A nanobody against an archaeal VapC ribonuclease

The starting design was a nanobody that sat across a helix of Ribonuclease VapC and the short loop following it, while also reaching a neighbouring helix. All structures here came from modelling, and the effects on binding were predicted from those modelled interfaces, not measured.

Target sequence: MIAVDSNIWIYYLDPTTEEHEKVKSELERVILSEEILTSTIIWMEVSHYLFKVSRLPRGELGGMIKKLLRLSTLRVADFDFAMLNESLDMLSERYRGRIGGRDATILAMMQDFGVKRIMTHDKGFKGLGLEVIDPV

Starting nanobody: QVQLQESGGGLVQAGGSLRLSCAASGIDFSNYELAWYRQTPGKQRERIAIIFSDGSAIYVDSVKGRFTISRDDAKNTMYLQMNSLIPEDTAVYYCNLAVYDGGDRRNFWGRGTQVTVSS

Here is the predicted structure of the unmutated complex.
């Protein structure tokens, strides 16, 4: 099981980015070969960005997002009150000053599922004891 | 009560073609992701192609350009067109229906169909 960060989903879904082709190749291989861990809060971030910047028609963009959310190997975790508390513990104690709030939500999710692998273009995940895969 | 039935497997020479079919009963495919998997002896079952409800598809690199997944929702049937077959394509092929309803994920499988590619 591998976690996939919001920036990877954004590059996959926005074909105008320079990163799109590299991300598409690697992410589609992962979609076919293993379970992907994600969360409801990641997809609100992805949706917020894409509806703000995409040149695609809004109905088409919404359809693409919903299509990905139906993937059989996609494990969508709810970002609930317990995970919020864990995220706050990561911000205040465990990773104090090393991570932002968005990164803490991902780390909390990964801890809850025992996942140590993440696909991301964010360098902030390096040096946290995780296997970081950057397709870019 | 959901049942999936593959057909169209068999023996074929390298360079040949086969078309697999997967018919469903007890559920309507039209809103769901469908996939083909294959399994060789002693290996885990591998997902080789996905087709979404809008007809778009994703393939593993080993079959891109040779295999085409398609769906006919009116017939409740999925297909796999397999061209330019090679001995490495020899496997049991399974159809898969994935049902996701907000947090619960259920997978339904066919019994499989054997494809054997001779050199």
């Amino acid at each position: 099981m591998i976690a996939v960060d919001s920036n990877i989903w954004i590059y996959y879904l926005d074909p105008t980015t320079e990163e799109h082709e590299k991300v598409k190749s690697e992410l589609e291989r992962v979609i076919l070969s293993e379970e992907i861990l994600t969360s409801t809060i990641i997809w609100m971030e992805v949706s917020h960005y894409l509806f703000k910047v995409s040149r695609l028609p809004r109905g088409e963009l919404g359809g693409m997002i919903k299509k990905l959310l139906r993937l059989s190997t996609l494990r969508v975790a709810d970002f609930d009150f317990a995970m919020l508390n864990e995220s706050l513990d990561m911000l205040s104690e465990r990773y104090r000053g090393r991570i932002g709030g968005r990164d803490a939500t991902i780390l909390a999710m990964m801890q809850d599922f025992g996942v140590k692998r993440i696909m991301t273009h964010d360098k902030g995940f390096k040096g946290l004891g995780l296997e970081v895969i950057d397709p870019v | 009560q959901v049942q999936l039935q593959e057909s169209g497997g068999g023996l074929v020479q390298a360079g040949g073609s086969l078309r697999l079919s997967c018919a469903a009963s007890g559920i309507d495919f039209s809103n769901y992701e469908l996939a083909w998997y294959r399994q060789t002896p002693g290996k885990q079952r591998e997902r080789i192609a996905i087709i979404f409800s809008d007809g778009s598809a994703i393939y593993v690199d080993s079959v891109k350009g040779r295999f085409t997944i398609s769906r006919d929702d009116a017939k409740n049937t999925m297909y796999l067109q397999m061209n330019s077959l090679i001995p490495e394509d020899t496997a049991v092929y399974y159809c898969n229906l994935a049902v996701y309803d907000g947090g619960d994920r259920r997978n339904f499988w066919g019994r499989g169909t054997q494809v054997t590619v001779s050199s």

Residues are numbered sequentially along each chain, not by an antibody scheme. In CDR1, the backbone of Asn31 hydrogen-bonded to target Arg70, and Tyr32 rested on the same arginine. Glu33 and CDR3's Arg105 made hydrogen bonds to the target loop at Leu71 and Ser72, with framework Arg47 also bonding to Ser72. In CDR2, Phe52 lay against target Leu71. Arg47, Ile50, Ile58 and Val60 gathered around target Leu32, and Ile58 also reached Glu28.

The first design combined Asp28Ser in CDR1 with Arg106Glu in CDR3. Neither original residue had a steady contact with the target. Predicted binding was essentially unchanged, and the start remained the running best. The replacements made no steady contacts either, which probably explains why even a charge reversal mattered so little.

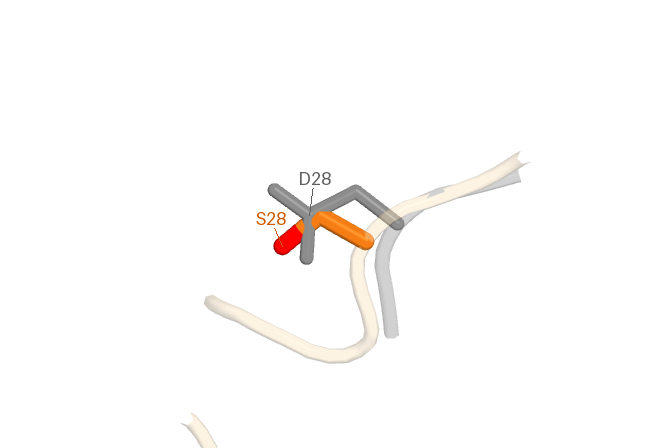
Asp28Ser, with no target residue near enough to draw; close-ups show the old side chain in gray, the new one in orange and target residues in blue. Throughout, dashed lines are the polar contacts of just the one model drawn; the text follows the consensus of the predictions, so the two can differ.

Asn107Gln lengthened a CDR3 amide that had no consistent contact with the target. There was no appreciable change in predicted affinity, so the edit was set aside. Gln107 also stayed clear of the target. Elsewhere, binder Asp54 formed a salt bridge with target Lys67, with no evident benefit.

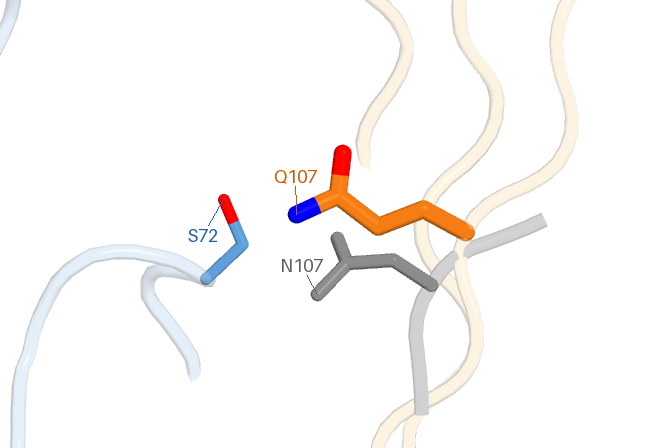
Asn107Gln beside target Ser72.

Tyr32Glu and Ile50Tyr came together, replacing the ring that rested on target Arg70 and an aliphatic side chain against Leu32. This design was a far poorer predicted binder and could not be placed reliably on the target. Losing the ring may have removed useful surface, or tyrosine may have crowded Leu32; the two effects could not be separated.

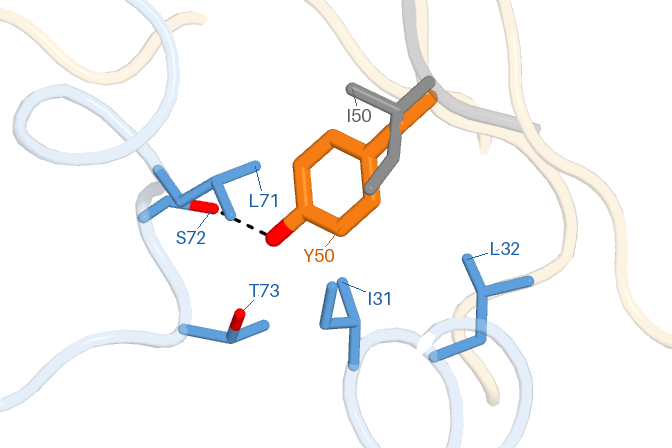
Ile50Tyr with target Ile31, Leu32, Leu71, Ser72 and Thr73.

The next design carried Ile58Glu and Ala98Val. Ile58 had lain against target Glu28 and Leu32, while Ala98 in CDR3 only grazed Ser72. Predicted binding was greatly reduced, and no dependable pose emerged. A carboxylate next to an acid and a leucine is a plausible mismatch, though the extra bulk at position 98 could also have been responsible.

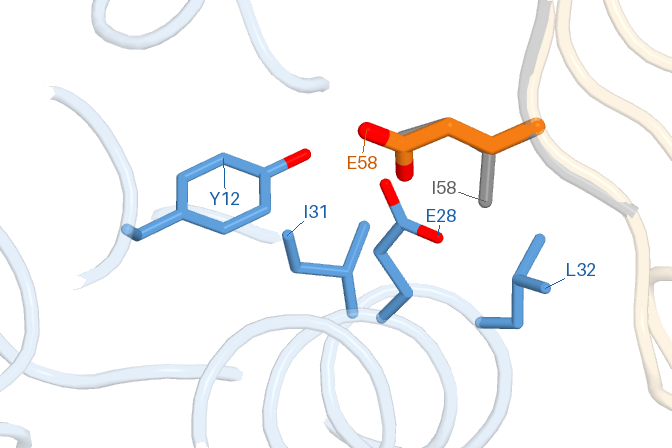
Ile58Glu, with the variant laid onto the earlier pose, near target Tyr12, Glu28, Ile31 and Leu32.

Phe52Trp enlarged the ring on target Leu71, and Arg105Met replaced the residue that hydrogen-bonded to the backbone of Leu71 and Ser72. Predicted affinity stayed about level, and neither edit was kept. Trp52 covered Lys67 as well as Leu71, while Met105 touched Ser72 without the hydrogen bonds. The Asp54 salt bridge reappeared, but Asn31 lost its bond to Arg70 and Glu33 its packing on Leu71. Gains and losses may have cancelled.

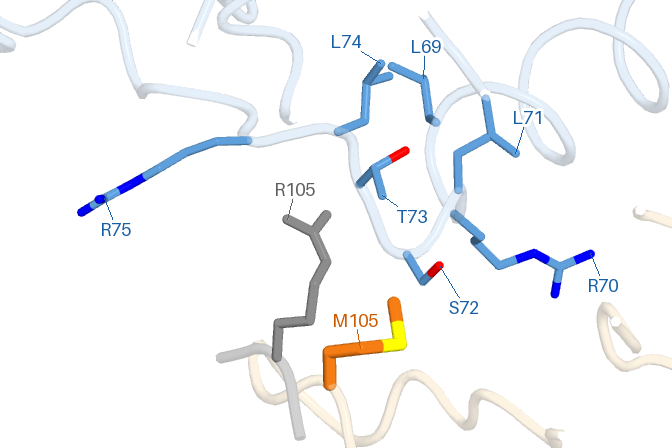
Arg105Met beside the target stretch from Leu69 to Arg75.

Asp54Glu extended a CDR2 acid that, in the running best, merely brushed target Lys67. The design was neither a better nor a poorer predicted binder. Glu54 found no steady partner, so the added reach apparently brought nothing.

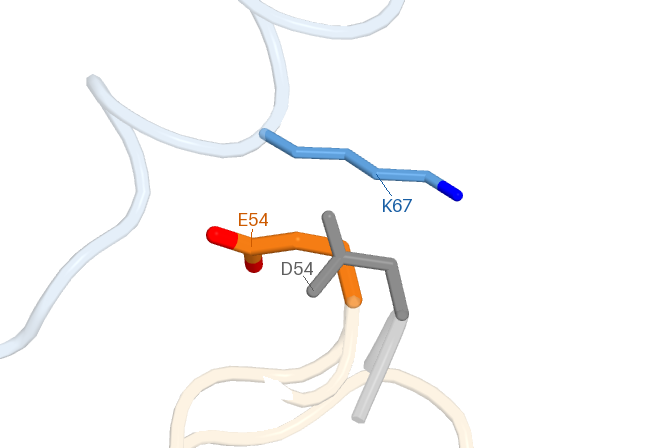
Asp54Glu and target Lys67.

Phe52Tyr and Asp54Tyr put tyrosines at the position resting on target Leu71 and the one at the edge of Lys67. Predicted affinity decreased sharply, and the pose became uncertain. A hydroxyl at 52 may have suited the greasy surface badly, or a large neutral ring at 54 may have been a poor neighbour for the lysine.

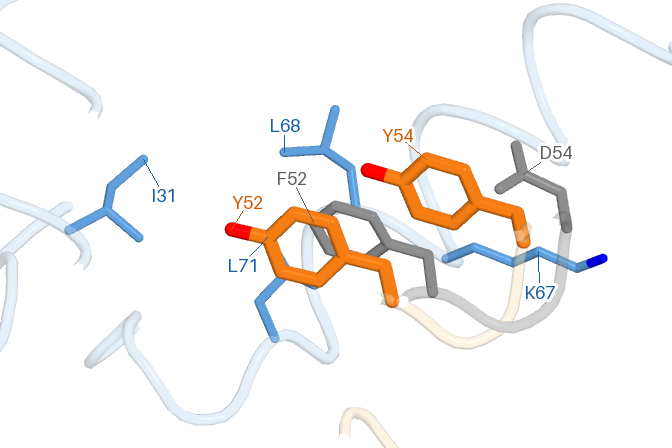
Phe52Tyr and Asp54Tyr with target Ile31, Lys67, Leu68 and Leu71.

Glu33Ile changed a CDR1 residue that lay on target Leu71 and Ser72 and hydrogen-bonded to the serine's side chain and backbone. Predicted binding was reduced, leaving the start as the running best. The model gave no trustworthy pose. Isoleucine could not make those bonds, and in these surroundings it seemingly offered too little in exchange.

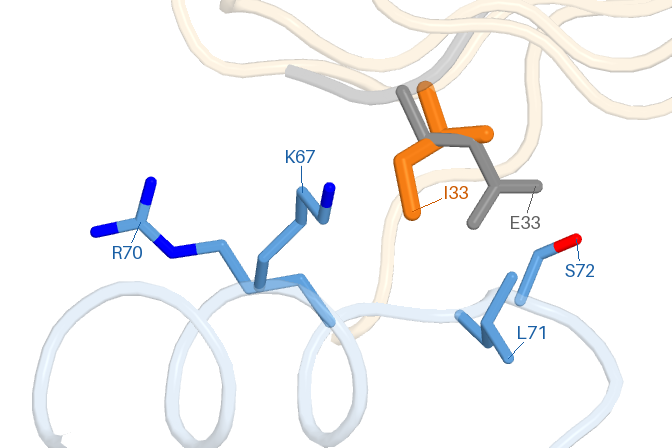
Glu33Ile among target Lys67, Arg70, Leu71 and Ser72.

Tyr100Val shrank a CDR3 residue that had only skimmed target Leu69, Arg70 and Val76. This was a better predicted binder and became the running best. Val100 settled against Arg70 and Ser72, suggesting that a compact branched side chain fitted where the ring had not. Asp54 paired with Lys67, while the Asn31 bond to Arg70 and the Glu33 packing on Leu71 were lost. Those same shifts had accompanied an unchanged prediction earlier, so the valine's own fit was the likelier cause.

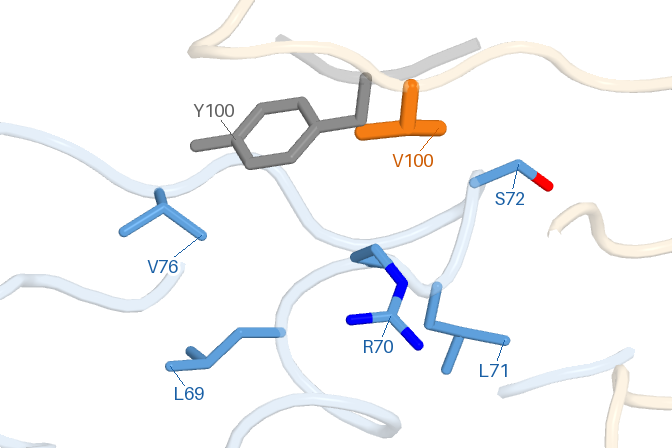
Tyr100Val with target Leu69, Arg70, Leu71, Ser72 and Val76.

On that background came Ile58Lys and Ala98Phe. Ile58 now touched target Glu28, Ile31 and Leu32, and Ala98 still grazed Ser72. Predicted affinity decreased steeply, with no reliable placement, and both edits were dropped. Lysine might have complemented Glu28, but it gave up a branched hydrophobic surface. As before, a charge at 58 came with added bulk at 98, so either could have been the problem.

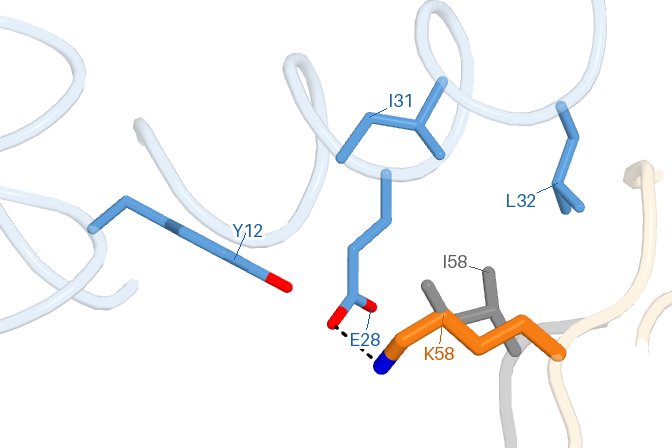
Ile58Lys near target Tyr12, Glu28, Ile31 and Leu32.

Asp54Glu returned alongside Val100Leu, lengthening both the acid paired with target Lys67 and the side chain seated on Arg70 and Ser72. The result was a poorer predicted binder. Glu54 touched Lys67 without a salt bridge, and Leu100 made only glancing contact with Arg70 and Leu71. Asp54Glu alone had been neutral, which cast suspicion on the leucine, but that earlier background had no salt bridge to lose.

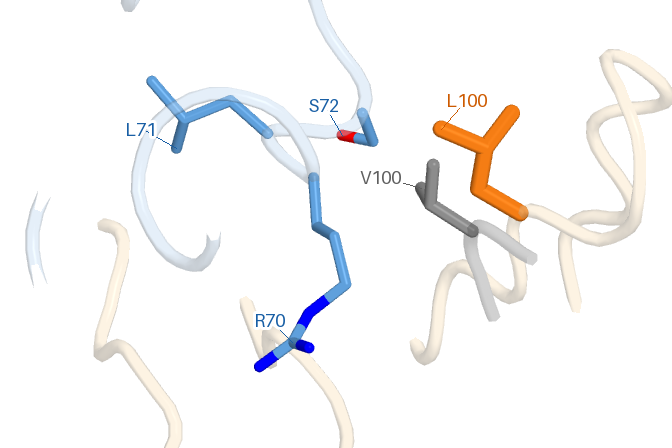
Val100Leu with target Arg70, Leu71 and Ser72.

Ala98Gly and Arg105Pro both altered CDR3. Ala98 was barely in contact with target Ser72, whereas Arg105 lay against it, bonded to its backbone and now formed a salt bridge with Glu35. Predicted binding improved, and both edits joined Val100 in the running best. Gly98 remained marginal, and Pro105 rested on Ser72 without the polar contacts. Binder Glu33 regained its packing on Leu71, and Arg47 hydrogen-bonded to target Thr73. Glycine frees the backbone and proline restrains it, so together they may have reshaped the loop favorably, though neither was tested alone.

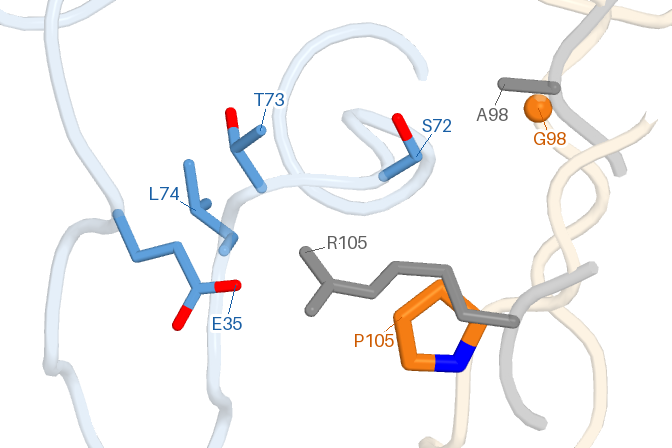
Arg105Pro and Ala98Gly with target Glu35, Ser72, Thr73 and Leu74.

Glu33Val replaced the acid, which by then lay on target Leu71 and hydrogen-bonded to the Ser72 backbone. Predicted affinity increased, and the edit was carried forward. Val33 nestled against Arg70 and Leu71, and binder Arg47 gained a hydrogen bond to the backbone of target Ile31. A small nonpolar group probably suited this surface and avoided burying a charge. Isoleucine had fared differently, perhaps because it was larger or because CDR3 had not yet changed.

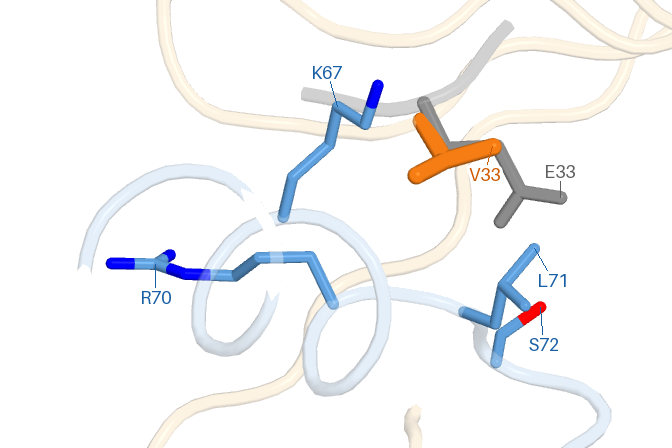
Glu33Val among target Lys67, Arg70, Leu71 and Ser72.

Asn31His was paired with Ile58Thr. Asn31 had only a faint contact with target Arg70, while Ile58 lay against Glu28, Ile31 and Leu32. Predicted binding was much reduced, and the pair was discarded. The nanobody took a different pose, with His31 grazing Leu32 and Thr58 hydrogen-bonding to Glu35. A smaller, polar residue at 58 may have loosened the original arrangement, although the histidine could have contributed.

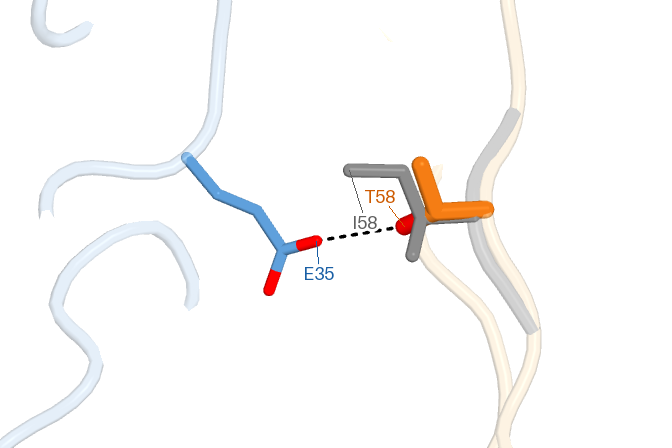
Ile58Thr and target Glu35, with the old binder laid onto the new pose.

Phe52Met exchanged the ring that now spanned target Lys67, Leu68 and Leu71 for a flexible chain. This made a far poorer predicted binder, with no convincing pose, so phenylalanine stayed. Because the edit stood alone, it suggested that hydrophobicity was not enough here and that a broad, rigid face mattered.

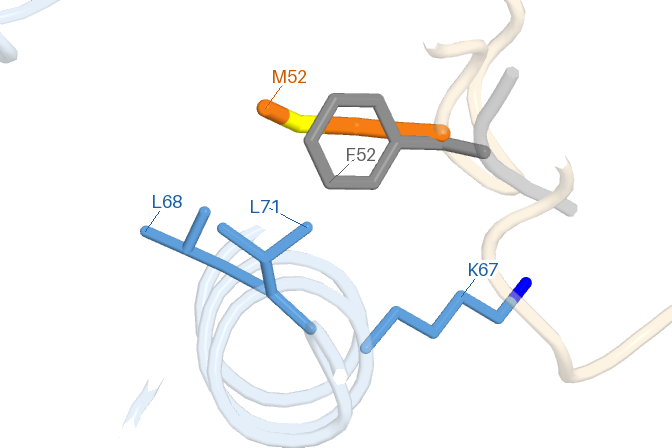
Phe52Met with target Lys67, Leu68 and Leu71.

The overall best design carried Glu33Val, Ala98Gly, Tyr100Val and Arg105Pro. It was a far better predicted binder than the start, although confidence in its modelled interface was only moderate.

Final nanobody: QVQLQESGGGLVQAGGSLRLSCAASGIDFSNYVLAWYRQTPGKQRERIAIIFSDGSAIYVDSVKGRFTISRDDAKNTMYLQMNSLIPEDTAVYYCNLGVVDGGDPRNFWGRGTQVTVSS

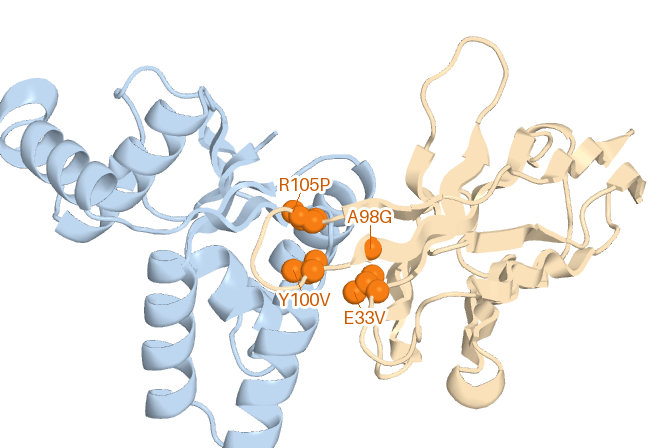
The whole final complex, with the target in pale blue, the binder in pale orange and the side chains that differ from the start as orange spheres.

The predictions favored a nonpolar aromatic ring at binder position 52, over target Lys67, Leu68 and Leu71. Methionine was a poor substitute, tryptophan was tolerated in one pairing, and tyrosine was disfavored in another. Around target Ile31 and Leu32, they favored keeping the aliphatic group of Ile50, Ile58 and Val60, with Arg47 alongside. Every design with a charged or polar residue at 58 fared badly, as did the one changing Ile50 and Tyr32, though each included two edits.

Along target Arg70, Leu71 and Ser72, the predictions favored compact side chains: valine at 33 and 100, and glycine at 98 together with proline at 105. Larger hydrophobic residues at 33, 98 and 100 appeared only in poorer predicted binders. The best model also kept polar contacts, with binder Asp54 and Ser56 on target Lys67, the Val100 backbone on Arg70, and Asn107 on Ser72. Overall, close nonpolar fit appeared to count for more than preserving every hydrogen bond or salt bridge.